User: What surface does this 63-residue minibinder cover on its target, an archaeal HD/PDEase domain-containing protein?

Target: MISAEQALYILSEEGCSPEVIRHSLAVSRKSAEIARKISENGHDVDLELVKVGSILHDIGRSRTHGISHGVEGSRILRGRGLEELANFAERHLGAGITAEEAEKLNIPTKNYLPSSLEEKIVTYTDNLLRGDEVISLEEALEELRRELGPEHPSLKRFREIHEELRGLGGFQ

Starting binder: NNDEEDRKAFVEYAMQILKVASKGKWSDEEARELAEEIVALLKDFYGDYNSMSKKELEKFLKQ

The two are predicted to dock like this:
């Protein structure tokens, strides 16, 4: 697996803006903090995978800022032989996207829900970042509600991920 | 102190790599600001200002 430093330079090489790279640094710092706490609480988590996967999660913003940046990022990473890391890009939007939701959004119809603990940490943390500023859980929920509507399933999925990470000691 | 000199040296390396990787699209100021943040993150993660070998870093500089 590539290093965190290599991942950061790859973002620049692919054409990500300084703002996108700065966001990725912030997500990685906070994600690593959460993962470290979970590990210290006695649960298995691959800290290096969290660091590198979080750095690369937005690489598709080198191509588009639209809804397909996750799929575009996955394609970039697979083309570089970084398949394990590609899921961090394609599964990070909101709290994940179901196959039904993907069909309505005109991205390839498949399940884009985070499944591993590492993927959940990165997806969750991404929602706590406004650019490079960490916001509260309450602020993150308000932004998701405003963007998606009060009854959108992603709000429930986000809350469920929060409770899972809390139960593992990620916020202590 | 020697730690601050090391940090500055790695900021300069990171800045040079970012300028090459971005193909000249970034100003020196943008590259330097980001280089400072990258080096700080690597220090936080690993206790060192880089995670690549000197040869690997030089490879990026020669693109």
């Amino acid at each position: 697996m590539i290093s965190a430093e290599q991942a950061l330079y790859i973002l620049s090489e692919e054409g990500c803006s300084p703002e996108v790279i700065r966001h990725s640094l912030a997500v990685s710092r906070k994600s690593a903090e959460i993962a470290r706490k979970i590990s210290e609480n006695g649960h298995d988590v691959d800290l290096e995978l969290v660091k590198v996967g979080s750095i690369l999660h937005d690489i598709g913003r080198s191509r588009t800022h639209g809804i397909s940046h996750g799929v575009e990022g996955s394609r970039i990473l697979r083309g570089r032989g970084l398949e394990e890391l590609a899921n961090f890009a394609e599964r990070h939007l909101g709290a994940g996207i179901t196959a039904e939701e993907a069909e309505k959004l005109n991205i390839p119809t498949k399940n884009y829900l985070p499944s591993s603990l590492e993927e959940k940490i990165v997806t969750y943390t991404d929602n706590l970042l406004r650019g490079d500023e960490v916001i509260s859980l309450e602020e993150a929920l308000e932004e998701l509600r405003r963007e998606l509507g009060p009854e959108h399933p992603s709000l429930k999925r986000f809350r469920e991920i929060h409770e899972e990470l809390r139960g593992l000691g990620g916020f202590q | 102190n020697n730690d601050e000199e090391d940090r500055k040296a790695f900021v300069e390396y990171a800045m040079q790599i970012l300028k090459v990787a971005s193909k000249g699209k970034w100003s020196d100021e943008e590259a330097r600001e980001l280089a400072e943040e990258i080096v700080a993150l690597l220090k936080d993660f690993y206790g060192d200002y880089n995670s690549m070998s000197k040869k690997e870093l030089e490879k990026f500089l020669k693109q």

Advisor: A mostly helical patch, with hydrophobic Leu8, Tyr9, Ile21 and Leu25 amid charged Glu5, Arg22 and Arg29. All structures and outcomes here are computed, not measured. Mutated residues are always the binder's, and the partners they touch are the target's. The baseline is the best design so far.

User: Ala14 grazes Tyr9, Phe60 packs against it, Leu41 covers Leu25 and Arg29, and Phe45 spans Ser28, Arg29, Ala32 and Lys51. Would Ala14Glu/Leu41Arg/Phe45Leu/Phe60Leu hold the target more firmly?

Advisor: No, the prediction is less firmly. Glu14 lands near Glu5 and Arg41 near Arg29, probably causing repulsion, while Leu45 loses Arg29 and Ala32.

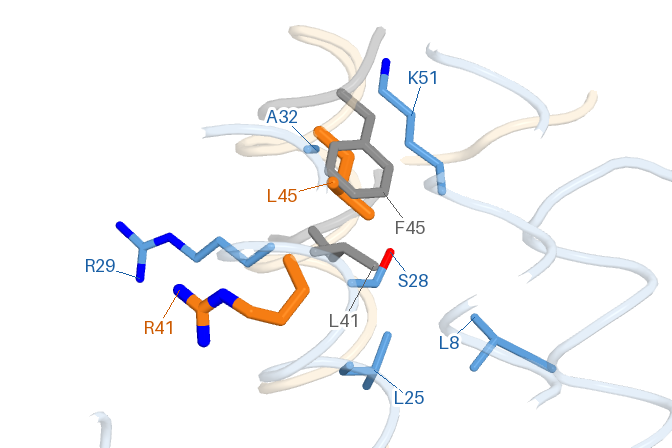
Phe45Leu and Leu41Arg by target Leu25, Arg29 and Lys51, with old side chains gray, new ones orange and target residues blue. Throughout, dashed lines are the polar contacts of just the one model drawn; a bond that most other predictions lack is treated as absent in the text.

User: Leu34 rests on Ile21, Asp44 pairs with Arg29, Ser51 makes a backbone hydrogen bond with Glu5, and Glu56 brushes Gln6. Keep or cut Leu34Phe/Asp44Asn/Ser51Ala/Glu56Tyr?

Advisor: Cut; predicted binding worsens sharply. No reliable pose emerges, so crowding by Phe34 and the loss of Asp44's charge are only guesses.

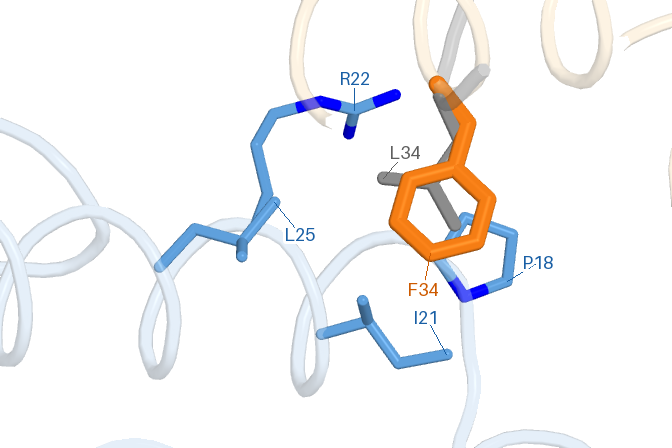
Leu34Phe by target Pro18, Ile21 and Arg22.

User: Tyr46 touches Ala4 and hydrogen-bonds to Glu48, and Leu41 lies on Leu25 and Arg29. What does Leu41Val/Tyr46His do?

Advisor: It impairs modelled binding. Val41 keeps both partners and His46 bonds to Glu5 instead, but the pose shifts. Binder Ser51 and Met52 lose their backbone bonds to Glu5, which may contribute.

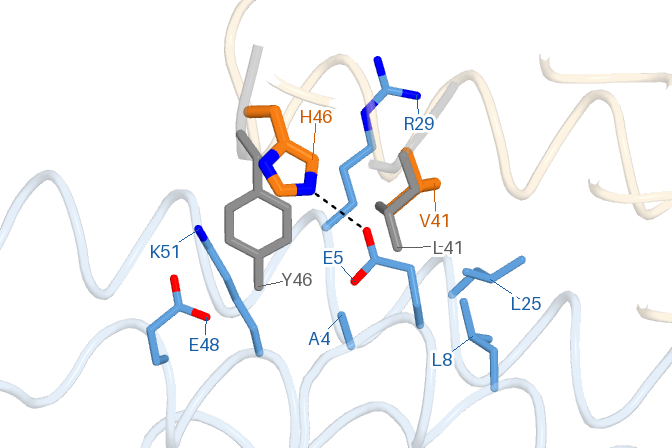
Leu41Val and Tyr46His by target Glu5, Leu25 and Glu48.

User: Leu57 only skims Glu5 and Tyr9, while Phe60 sits on Tyr9. How does Leu57Phe/Phe60Leu affect the bound state?

Advisor: Its computed stability is about the same. Both new residues pack on Glu5 and Leu60 retains Tyr9, perhaps offsetting the loss of those same backbone bonds.

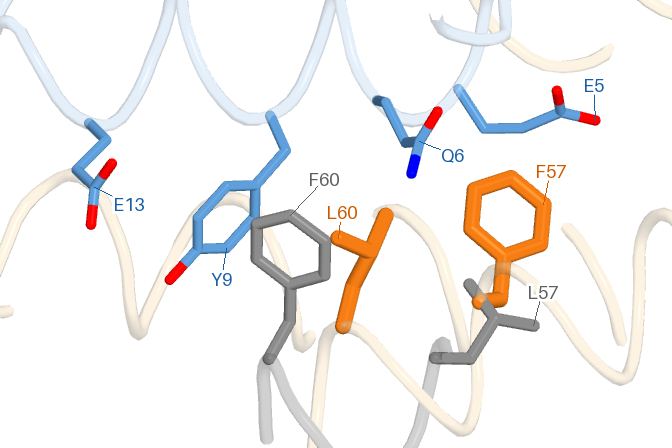
Phe60Leu and Leu57Phe by target Glu5 and Tyr9.

User: Glu37 packs and forms a salt bridge with Arg22. What would you expect from Glu37Asp/Phe60Arg, which also replaces the ring on Tyr9?

Advisor: A decline in predicted binding. Asp37 keeps the bridge, but Arg60 merely grazes Gln6, so uncovering Tyr9 is the likelier cost.

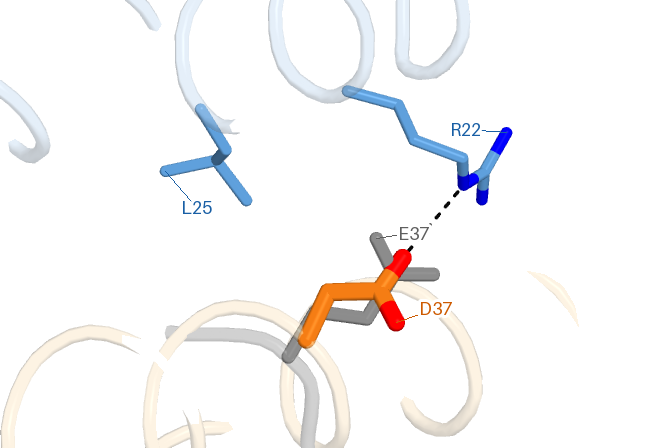
Glu37Asp by target Arg22 and Leu25.

User: Ile17 touches Tyr9, Leu34 touches Ile21, Ile38 covers Leu8 and Leu25, and Met52 contacts Glu5, Gln6 and Tyr9. True or false: Ile17Val/Leu34Gly/Ile38Val/Met52Leu binds less tightly than the baseline.

Advisor: True, far less tightly in the prediction. Val17 keeps Tyr9, but Gly34 and Leu52 have no lasting contacts and Val38 loses Leu25. Hydrophobic packing is probably too thin, and glycine may also loosen the second helix.

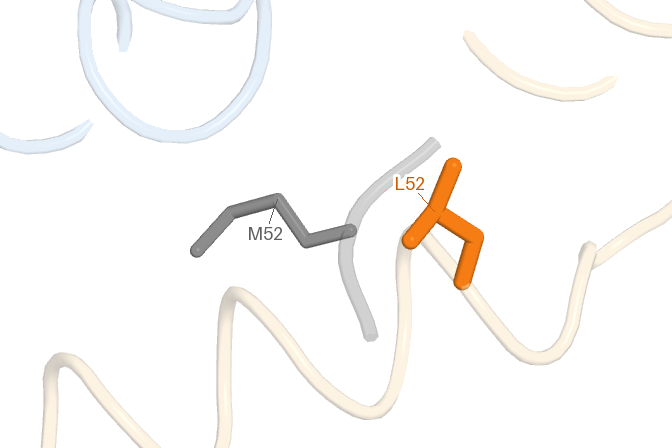
Met52Leu, with the old binder laid onto the new pose.

User: Trp26, in a loop, covers Ser12, Pro18 and Ile21, and Leu57 makes only glancing contact. Would Trp26Phe/Leu57Phe grip more firmly?

Advisor: Yes, it is predicted to, and it becomes the baseline. Phe26 keeps Pro18 and Ile21, while Phe57 meets Glu5, Gln6 and Tyr9. Binder Glu30 and Leu34 now reach Pro18, so the smaller ring may let them settle closer, though neither mutation is tested alone.

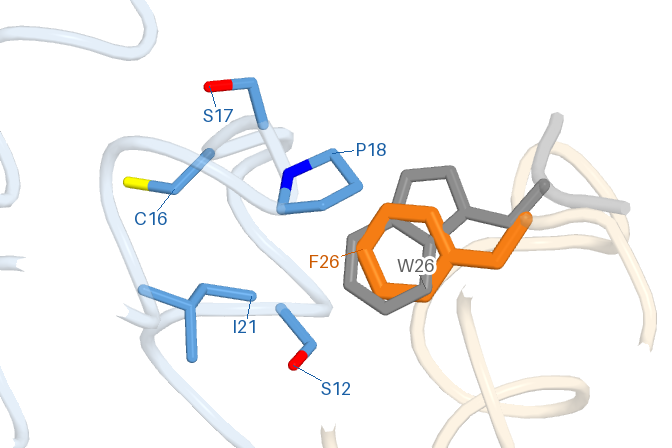
Trp26Phe by target Ser12, Pro18 and Ile21.

User: Ala21 sits against Tyr9 and Ser12, Phe26 against Pro18 and Ile21, and Leu41 against Arg29, while Asn50 brushes Glu5. Keep or cut Ala21Leu/Phe26Val/Leu41Tyr/Asn50Asp?

Advisor: Cut; computed binding is much worse. Leu21 adds Glu13 and Tyr41 hydrogen-bonds to Ser28, but Val26 loses Ile21 and binder Ile38 leaves Leu8 and Leu25. The added bulk may pry the central packing apart.

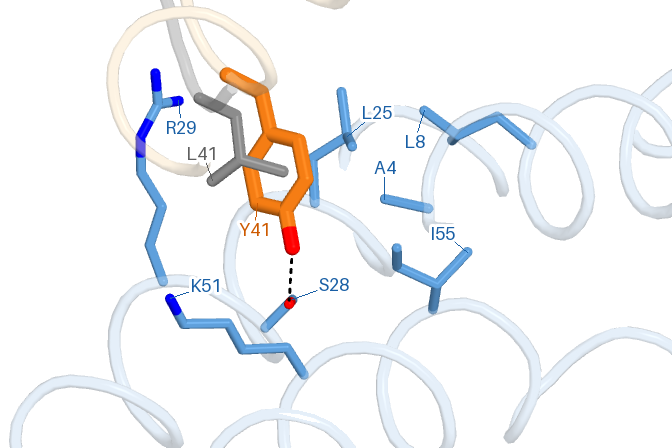
Leu41Tyr by target Leu25, Ser28, Arg29 and Ile55.

User: Glu30 leans on Pro18, and Tyr46 touches Ala4 and Lys51 while bonding to Glu48. What does Glu30Asn/Tyr46Met do?

Advisor: It severely impairs predicted binding, leaving no trustworthy pose. Methionine cannot replace tyrosine's hydrogen bond, a possible cause, but Asn30 may share the blame.

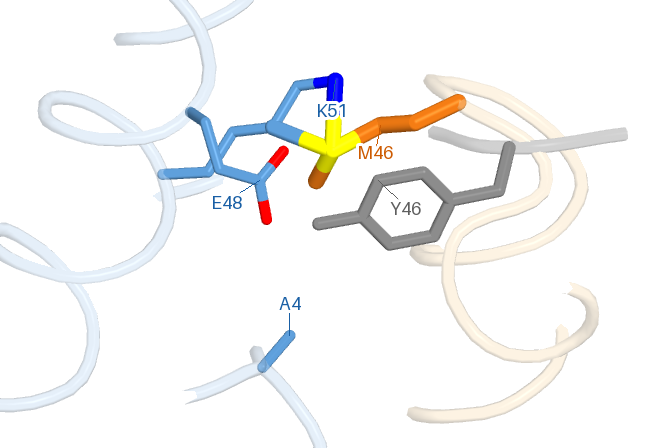
Tyr46Met by target Ala4, Glu48 and Lys51.

User: Phe26 lies on Pro18 and Ile21, and Asn50 skims Glu5. How does Phe26Met/Asn50Glu affect the bound state?

Advisor: It is predicted to destabilise it. Met26 only brushes the patch, Glu50 finds no steady partner, and binder Glu33 loses a salt bridge to Arg22. A flexible chain probably fills this spot less well than a ring.

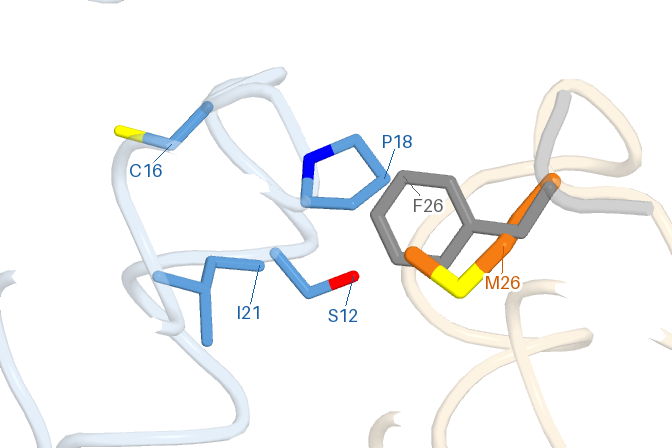
Phe26Met by target Ser12, Pro18 and Ile21.

User: Ala21 touches Tyr9 and Ser12, Ser22 grazes Ser12, Leu42 packs on Glu5, and Tyr46 bonds to Glu48. What would you anticipate from Ala21Leu/Ser22Lys/Leu42Tyr/Tyr46Ser?

Advisor: A steep computed decline, with no dependable pose to explain it. Three side chains grow and one shrinks, so both crowding and lost packing are plausible.

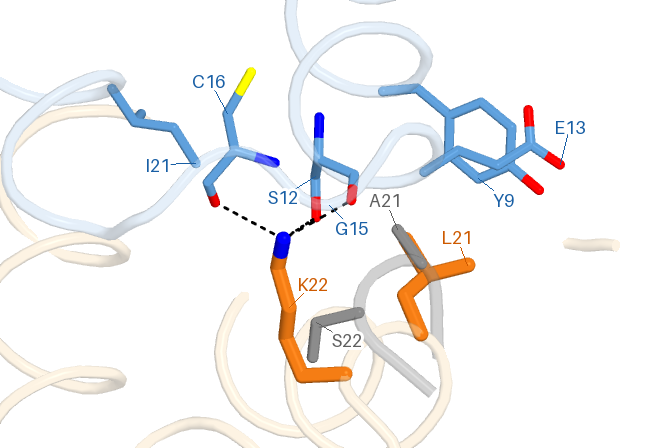
Ala21Leu and Ser22Lys by target Tyr9, Ser12 and Glu13.

User: Leu42 and Phe57 both touch Glu5, and Phe57 also reaches Gln6 and Tyr9. True or false: Leu42Ile/Phe57Gln binds less tightly.

Advisor: False; predicted binding is roughly equal. Ile42 adds Ala4 while Gln57 lets go of the target. Either Phe57's contacts matter little or Ile42 compensates.

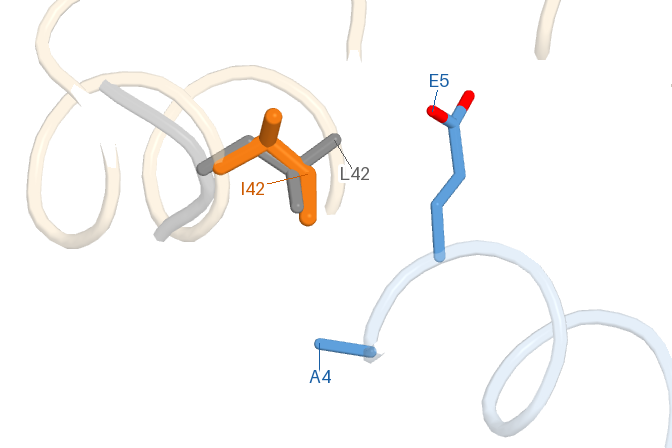
Leu42Ile by target Ala4 and Glu5.

User: Phe26 covers Pro18 and Ile21, and Phe45 covers Ser28, Arg29, Ala32 and Lys51. Would Phe26Tyr/Phe45Tyr hold on more firmly?

Advisor: No, the modelled hold is much as before. Tyr26 hydrogen-bonds to Ser12 and the Cys16 backbone, and Tyr45 to Ser28 and the Arg29 backbone. These bonds may only repay the cost of stripping water from the hydroxyls.

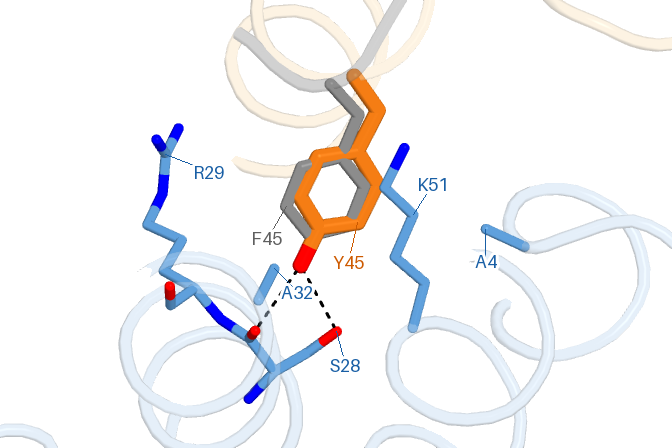
Phe45Tyr by target Ser28, Arg29 and Ala32.

User: Glu37 bridges to Arg22, and Phe60 now touches Gln6, Tyr9 and Ile10. Keep or cut Glu37Ser/Phe60Leu?

Advisor: Indifferent; computed binding is essentially flat. Leu60 packs on Glu5, Gln6 and Tyr9. Arg22 loses its bridges to binder positions 33 and 37, suggesting they are dispensable or that new contacts make up for them.

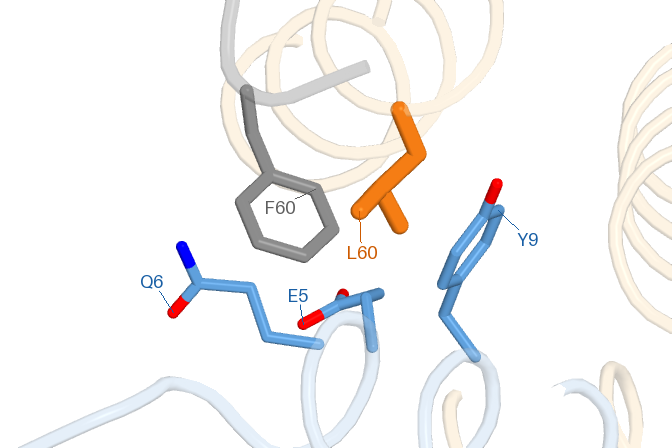
Phe60Leu by target Glu5, Gln6 and Tyr9, with the old binder laid onto the new pose.

User: Leu18 just reaches Ser12, and Lys23 just reaches Glu13. What does Leu18Arg/Lys23Ile do?

Advisor: It greatly impairs predicted binding. Arg18 packs on Ser12, Ile23 has no stable contact, and binder Ala21 loses Tyr9 and Ser12. The long arginine may push the first helix away.

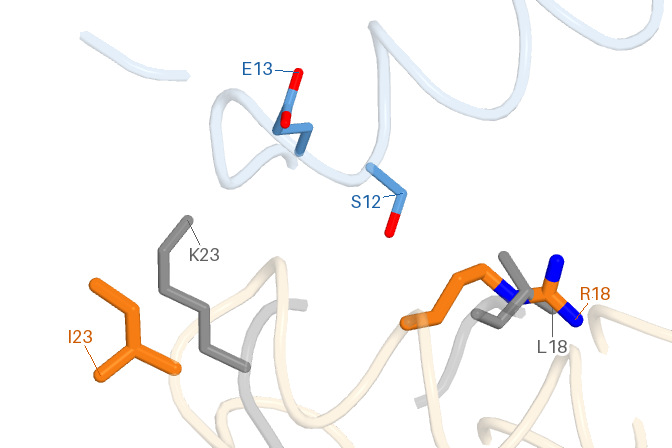
Leu18Arg and Lys23Ile by target Ser12 and Glu13.

User: Leu18 grazes Ser12, Tyr46 bonds to Glu48, Glu56 has no regular partner, and Phe60 covers Gln6, Tyr9 and Ile10. How does Leu18Glu/Tyr46His/Glu56Arg/Phe60Leu affect the bound state?

Advisor: It is predicted to stabilise it, and this mutant becomes the baseline. Glu18 hydrogen-bonds to Ser12, His46 bonds to Glu5, Arg56 touches Ser3 and forms a salt bridge with Glu5, and Leu60 keeps Tyr9. His46 and Leu60 appeared earlier in mutants that gained nothing, which points toward Arg56 or Glu18 without isolating either.

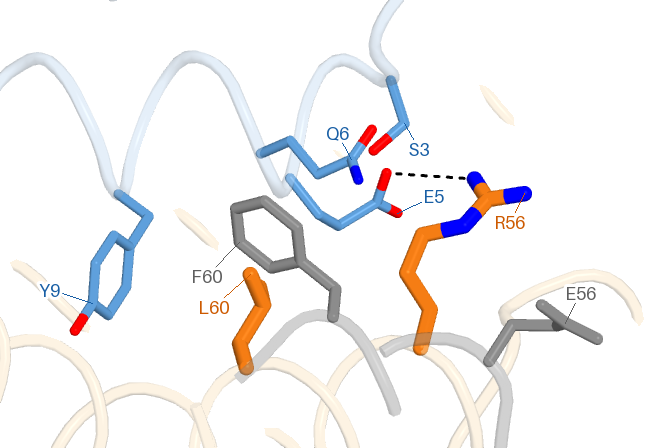
Phe60Leu and Glu56Arg by target Ser3, Glu5 and Tyr9, with the old binder laid onto the new pose.

User: Asn1 and Ala14 have no steady partners, Glu37 pairs with Arg22 near the target's Asp132, and Leu41 covers Leu25 and Arg29. What would you expect from Asn1Met/Ala14Gly/Glu37Asp/Leu41Val?

Advisor: Essentially no change in modelled binding. Met1 and Gly14 stay clear, Asp37 keeps the bridge without approaching Asp132, and Val41 keeps both partners. The shorter side chains apparently suffice.

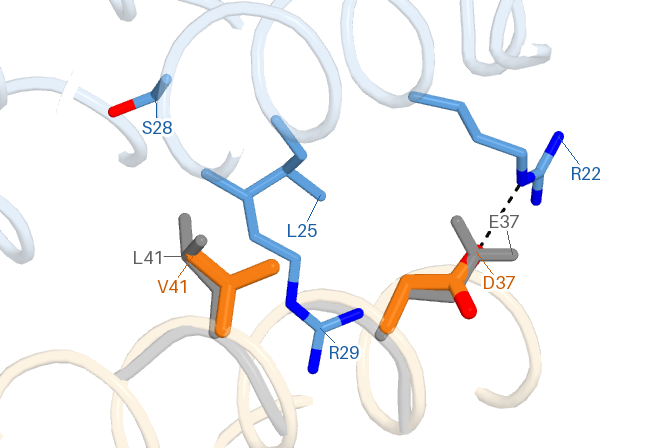
Leu41Val and Glu37Asp by target Arg22, Leu25 and Arg29.

User: Neither Gln16 nor Lys43 consistently touches the target. True or false: Gln16Arg/Lys43Tyr binds less tightly.

Advisor: True, according to the prediction. Neither replacement makes steady contact either, so the interface does not explain the drop.

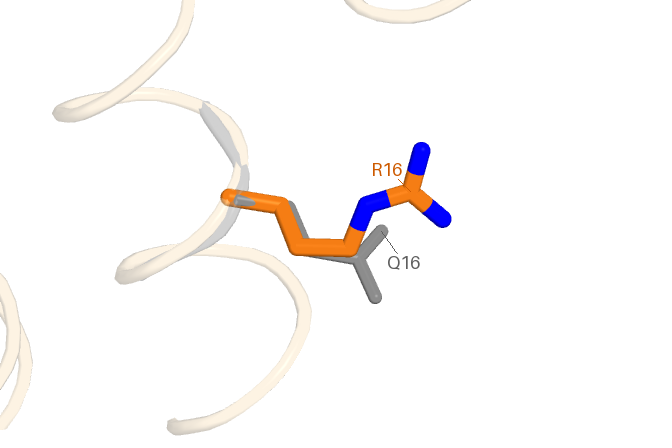
Gln16Arg, with no target residue close enough to draw.

User: Which design comes out best, and what does this target want?

Advisor: The best carries Trp26Phe/Leu57Phe plus Leu18Glu/Tyr46His/Glu56Arg/Phe60Leu. It has a confidently modelled interface and is predicted to bind far better than the start.

Final binder: NNDEEDRKAFVEYAMQIEKVASKGKFSDEEARELAEEIVALLKDFHGDYNSMSKKRFEKLLKQ

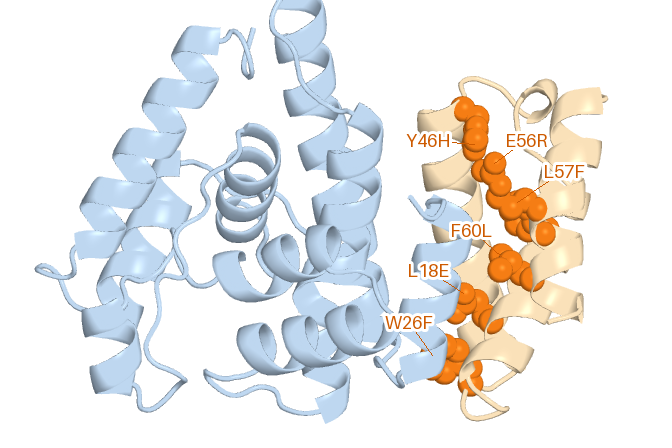
The final complex, with the target pale blue, the binder pale orange and changed side chains as orange spheres.

Since the mutations came in groups, each preference is an inference. The predictions favor a hydrophobic centre: an aromatic ring at binder position 26 over target Pro18, Leu34 on Ile21, Ile38 on Leu8 and Leu25, leucine or valine at 41, and a ring at 45 by Ser28 and Ala32. Target Tyr9 suits small Ala21, with leucine or phenylalanine at 60.

At the edges, they favor Arg56 and His46 facing target Glu5, and Glu18 bonding to Ser12, with Asp44 still paired to Arg29. Positions 37 and 57 look more forgiving. They disfavor like charges near Glu5 or Arg29, bulk at 21, arginine at 18 or 60, shrinking the central side chains together, and dropping the hydrogen-bonding ring at 46.